# Reading a minibinder interface through its substitutions

The target is a SUI1 domain-containing protein from Bacteroidota.

Target sequence: MKKRPLSGLGGLVYSTNKNIGTEREPATLPPQQQDLRIHLDRLGGNKTVTRITGFVGKPADLDDLGRTLKSKCGVGGNTKDGVILLQGDHRDKVLAFLTEKGYKAKKAGG

Starting binder: EEREIASLPDDVQYALYYYYFWYKRERRRGLSPAAAIAAVAADSDDALMRSPSFVRFFRRNLATLDRFFGGDDDDD

Every structure here, and every call on whether a substitution helps, hurts or leaves binding alone, is computed rather than measured.

## 1. A6L and D72N

The binder with A6L and D72N is predicted to outbind the starting design. Neither original residue holds a steady contact. Now L6, in helix 1, rests against target G44, while N72, in helix 4, packs against target D41 and R42. N72 also hydrogen-bonds to the R42 backbone and, through its own backbone, to target R51.

Removing a negative charge beside target D41 plausibly helps, as may leucine's longer reach, but the effects cannot be separated. This mutant becomes the incumbent, the design on which further substitutions are made.

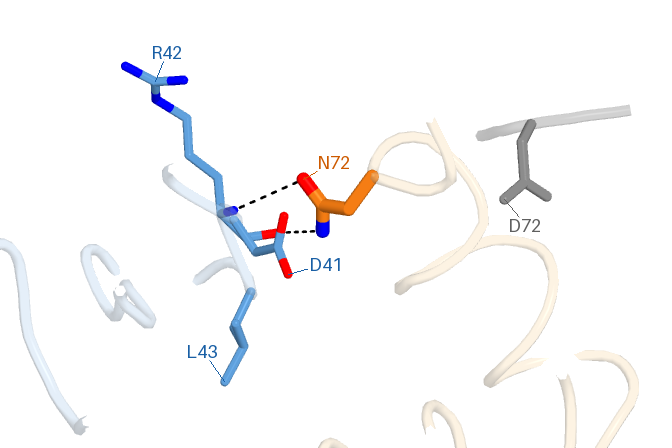
D72N beside target D41, R42 and L43, with the old binder laid onto the new pose, the old side chain gray, the new one orange and target residues blue. Only one of the repeated predictions is pictured each time, with dashes for its possible hydrogen bonds; only those that persist from model to model count as bonds in the text.

## 2. Y14T and F68W

Swap in Y14T and F68W and the binder ends up far weaker in the prediction. Y14, in helix 2, spreads its ring across target L43, K47, V49 and Q87, whereas the short threonine reaches only Q87. Binder Y18 also loses its hydrogen bond to target Q87. Position 68, in helix 4, merely grazes the target with either ring, so the missing tyrosine is the likelier cause.

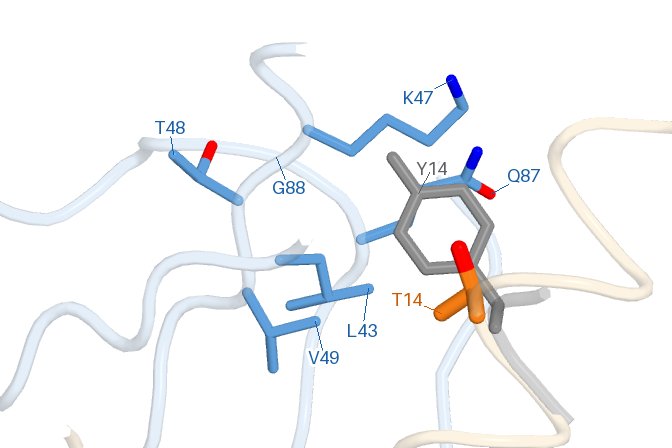
Y14T among target L43, K47, V49 and Q87.

## 3. Y17T and F69W

The mutant carrying Y17T and F69W shows greatly reduced predicted binding. Y17, in helix 2, uses both parts of a tyrosine: it hydrogen-bonds to target D41 and lies against the hydrophobic L43, V49 and L85. Threonine keeps only L43.

In helix 4, W69 retains phenylalanine's contact with target L43 and adds D41, but binder N72 stops packing against target D41 and R42. Either substitution could contribute.

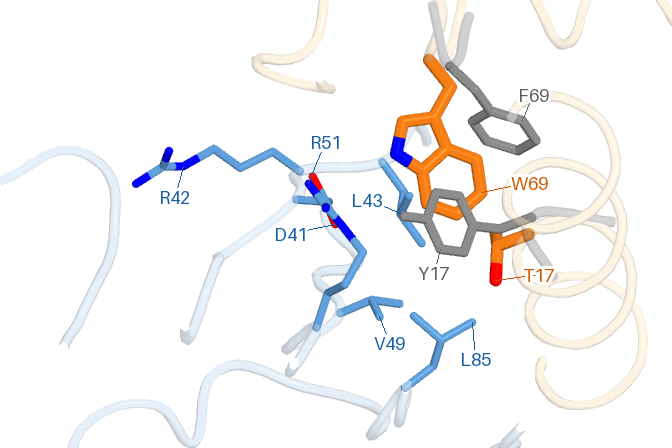
Y17T and F69W near target D41, R42, L43, V49 and L85.

## 4. L6S and W22L

For L6S with W22L, the computed verdict is a loss. Serine gives up leucine's contact with target G44. W22, in helix 2, hydrogen-bonds to target N78 and covers K80, V83 and L85, while L22, smaller and lacking a side-chain donor, meets only K80. Binder Q13 and Y18 lose hydrogen bonds too, so the damage may extend beyond the substituted sites.

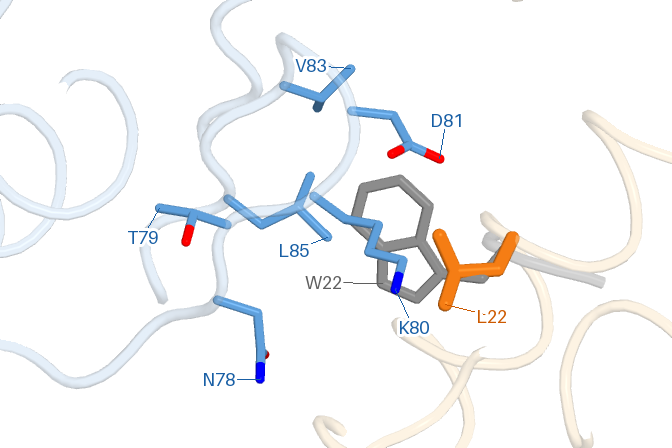
W22L facing target N78, K80, V83 and L85.

## 5. Y14T and W22K

The binder with Y14T and W22K is predicted to underperform the incumbent by a wide margin. It cannot be placed reliably on the target, so there are no new contacts to read. The original rings cover separate patches, Y14 around target V49 and W22 around target V83, and removing both may leave helix 2 too little to hold on with.

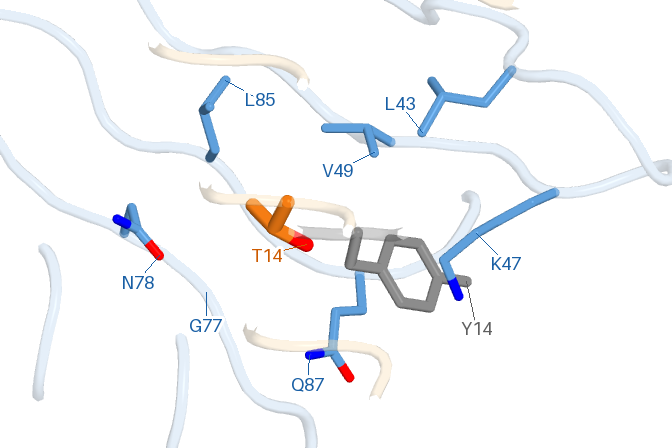
Y14T with target residues including L43, K47, V49 and Q87.

## 6. Y18M and W22K

Swap in Y18M and W22K and modelled binding ends up much weaker. Y18, in helix 2, lies against target G77, N78 and L85 and hydrogen-bonds to Q87. Methionine retains only L85, and K22 keeps none of tryptophan's contacts, perhaps partly because its charge is unwelcome near target K80. The binder also shifts, and its Q13, Y14 and F21 all lose contacts.

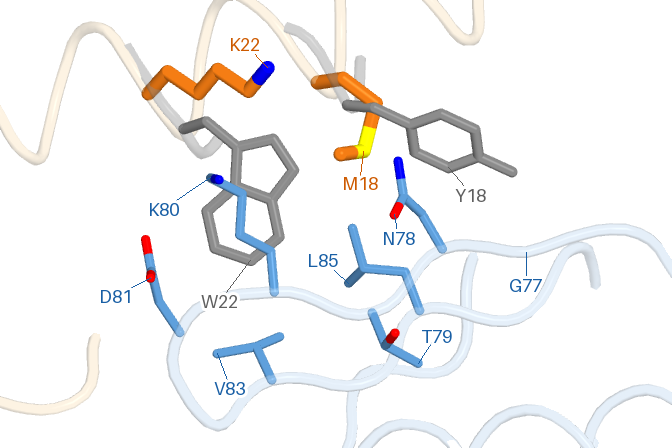
Y18M and W22K near target G77, N78, K80, V83 and L85.

## 7. Y18D

The Y18D mutant shows reduced predicted binding. Aspartate only brushes target N78 and L85, giving up G77 and the hydrogen bond to Q87, and binder W22 loses its bond to target N78.

This single substitution isolates position 18. Glycine leaves the target backbone exposed at G77, and a broad ring probably suits that surface and the adjacent leucine better than a short, charged group does.

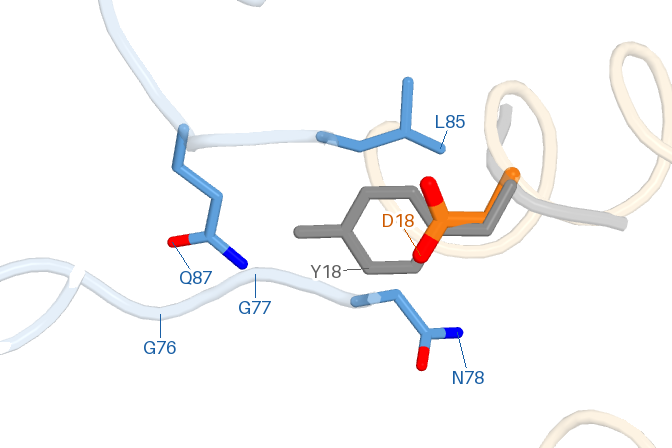
Y18D beside target G76, G77, N78, L85 and Q87.

## 8. E1G and Y19F

For E1G with Y19F, the computed verdict is a gain. Neither position 1, at the binder's N-terminus, nor position 19, in helix 2, touches the target steadily before or after. Salt bridges from binder R29 to target D81 and from binder D74 to target R51 even disappear, so the contacts do not explain the result. Both substitutions join the incumbent.

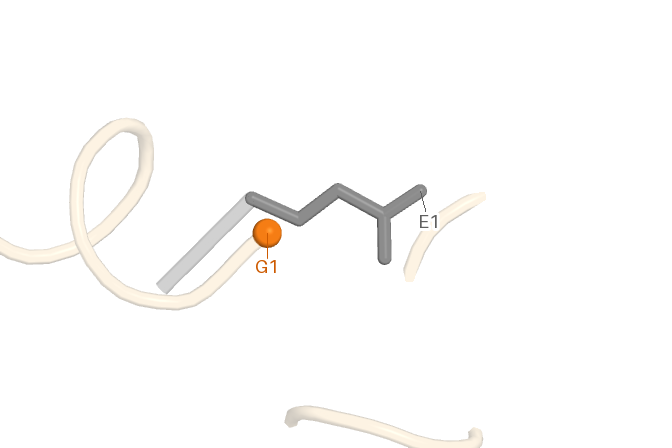
E1G, with no target residue near enough to draw.

## 9. F68Y

The binder with F68Y roughly matches the incumbent in predicted binding. Phenylalanine skims target R42 and L43, and tyrosine skims only L43. The added hydroxyl apparently finds no partner at this edge of the interface, and the substitution is not kept.

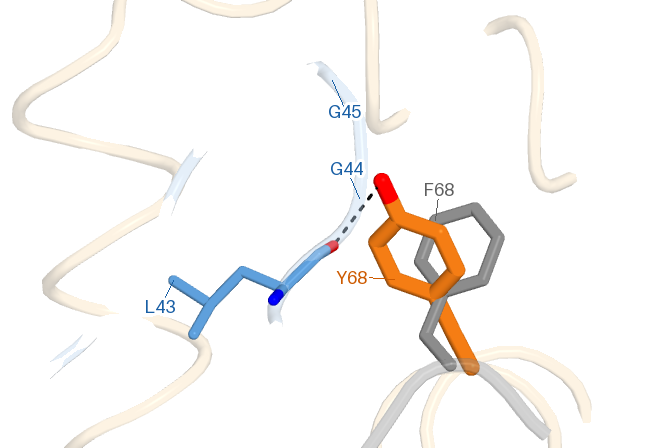
F68Y near target L43, G44 and G45.

## 10. Y14W and Y18M

Swap in Y14W and Y18M and the binder is expected to be far weaker. W14 keeps target K47 and Q87 but loses the hydrophobic L43 and V49, so a larger ring need not cover more of the target. M18 touches only target N78 and lacks tyrosine's hydrogen bond to Q87. How the cost divides between them is unknown.

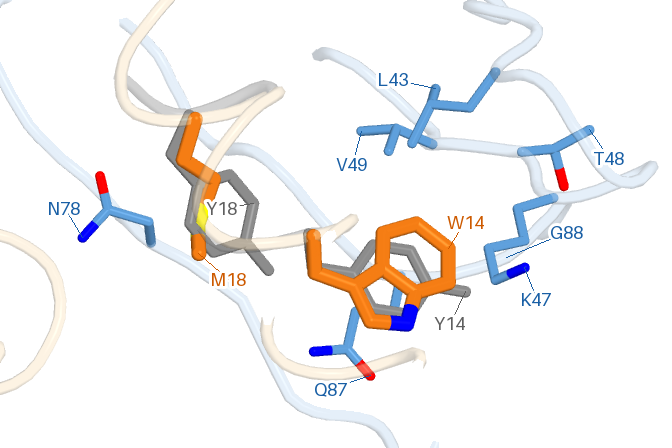
Y14W and Y18M among target L43, K47, V49, N78 and Q87.

## 11. F68M

The F68M mutant shows improved predicted binding. Like phenylalanine, methionine makes only glancing contact with target R42 and L43. The gain belongs to this substitution, although the contacts offer no reason for it. A flexible side chain might simply settle more easily here than a ring. M68 is carried forward.

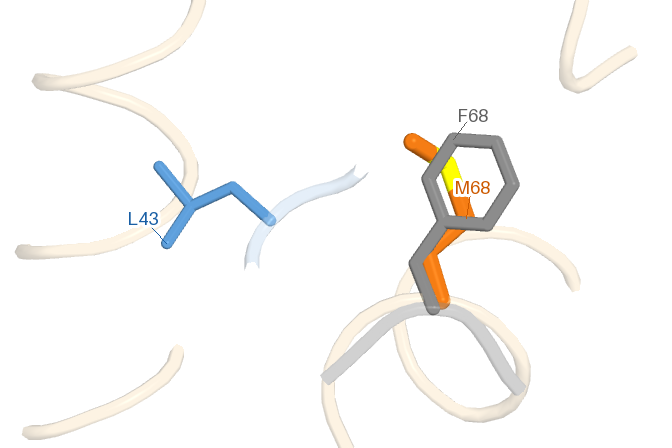
F68M next to target L43.

## 12. Y14N and M68F

For Y14N with M68F, the computed verdict is a large loss. N14 hydrogen-bonds to target K47 and touches Q87, but abandons L43 and V49. Binder L6, D10 and Q13 also lose contacts, while F68 now sits against target L43 and G44.

Undoing F68M probably accounts for some of the drop. Still, threonine, tryptophan and asparagine at position 14 all miss the same hydrophobic patch, which suggests that covering it matters.

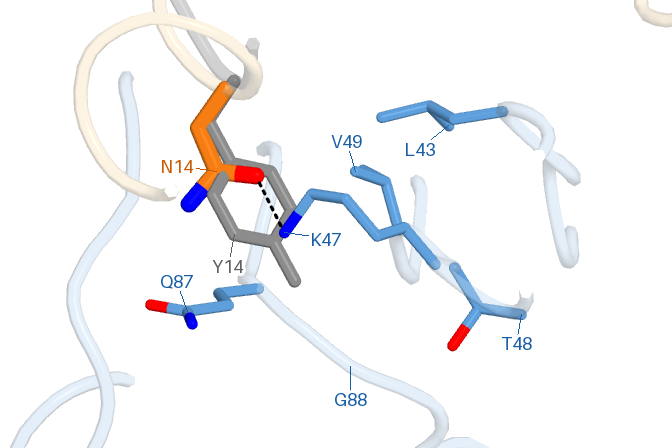
Y14N among target L43, K47, V49 and Q87.

## 13. Y18D on the current incumbent

The binder with Y18D, now alongside G1, F19 and M68, is predicted to fall far short of the incumbent. Aspartate hydrogen-bonds to target N78 but loses tyrosine's packing and its bond to Q87. Meanwhile binder W22 loses its own bond to N78, and binder F21 leaves target L85. The new hydrogen bond seems a poor trade, and the penalty is larger than in mutant 7.

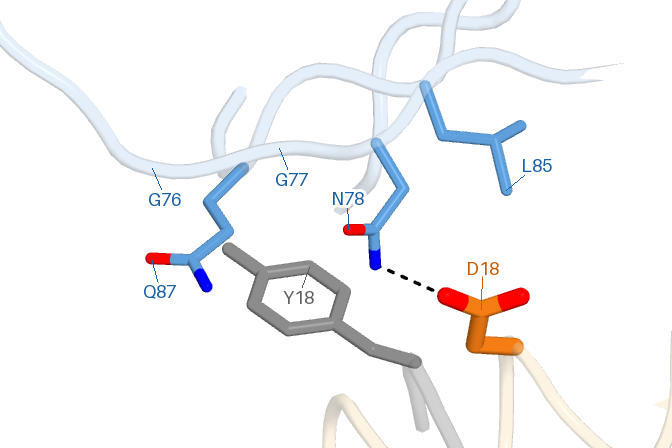
Y18D facing target G76, G77, N78, L85 and Q87.

## 14. Y18D and W22F

Swap in Y18D and W22F and predicted binding ends up weaker. D18 touches only target L85, while F22 keeps target K80 and L85 but loses V83 and the hydrogen bond to N78. The drop is milder than with Y18D alone, which the contacts do not readily explain. It cautions against assuming that position 22 must be tryptophan.

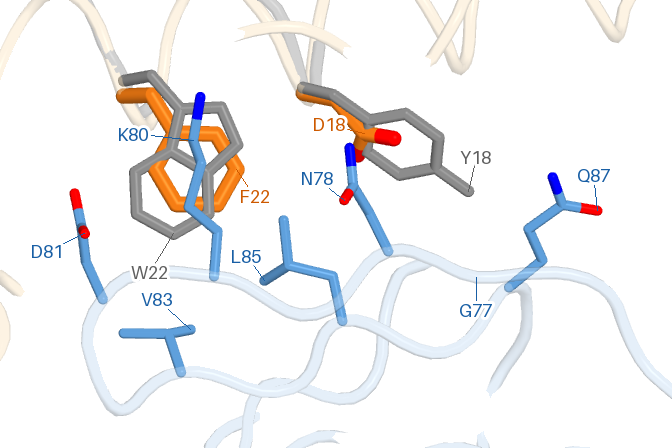
W22F and Y18D near target N78, K80, V83, L85 and Q87.

## 15. Y18K and D43Y

The mutant carrying Y18K and D43Y shows sharply reduced computed binding. Lysine has length but lacks tyrosine's flat face, and it scarcely reaches target N78 and L85. In binder helix 3, D43Y exchanges a salt bridge with target K80 for simple packing against it. Both the lost ring and the lost charge pair may count.

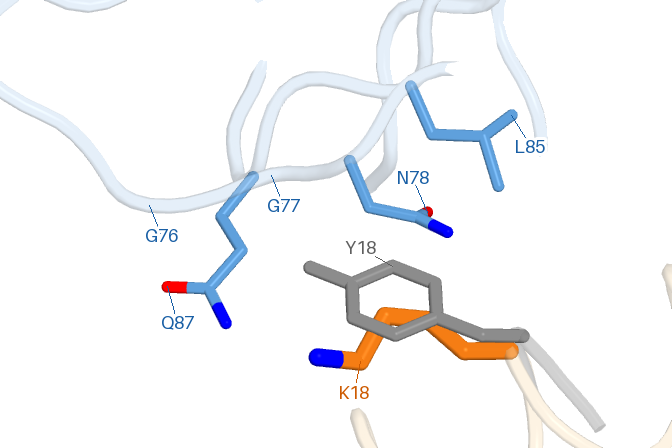
Y18K beside target G76, G77, N78, L85 and Q87.

## 16. W22V and N72H

For W22V with N72H, the predicted verdict is a heavy loss. Valine reaches target K80 but none of tryptophan's other partners. H72 stays against target D41 but loses asparagine's packing with R42 and the hydrogen bonds to R42 and R51. The interface thins at both sites, so neither can be singled out.

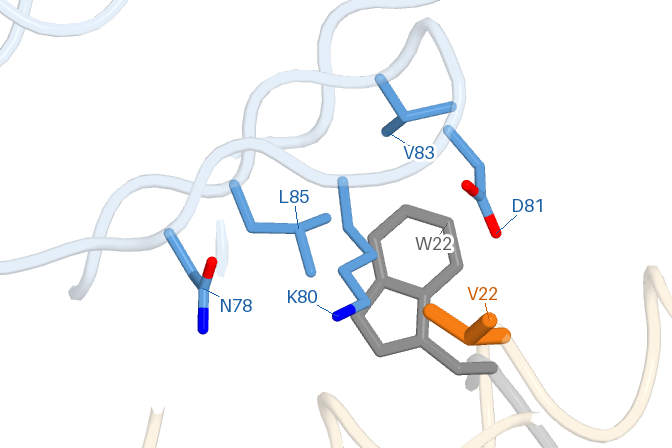
W22V facing target N78, K80, D81, V83 and L85.

## The resulting design

The best design overall is mutant 11, which carries E1G, A6L, Y19F, F68M and D72N. It is predicted to bind far better than the start, and its interface is modelled with confidence.

Final binder: GEREILSLPDDVQYALYYFYFWYKRERRRGLSPAAAIAAVAADSDDALMRSPSFVRFFRRNLATLDRMFGGNDDDD

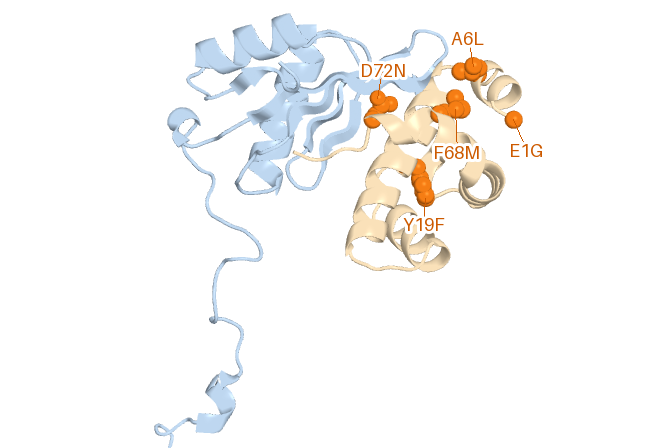
The whole final complex, with the target pale blue, the binder pale orange and side chains that differ from the start as orange spheres.

## What this target wants

The predictions favor an aromatic face on binder helix 2, laid across the target's strands. Tyrosines at 14 and 17 cover target L43 and V49, with Y17 also bonding to target D41. Binder Y18 covers target G77 and L85 and bonds to Q87, while binder F21 and W22 cover target V83 and L85. The evidence is most direct for Y18, the only one of these substituted alone.

Around this core, the favored design pairs binder D10 and D43 with target K47 and K80, respectively. It places a neutral asparagine at 72 beside target D41 and a leucine at 6 against target G44. At binder position 68, methionine is preferred to phenylalanine despite little contact.

The predictions argue against small, charged or flexible replacements for the core rings, and against trading broad hydrophobic packing for an isolated hydrogen bond.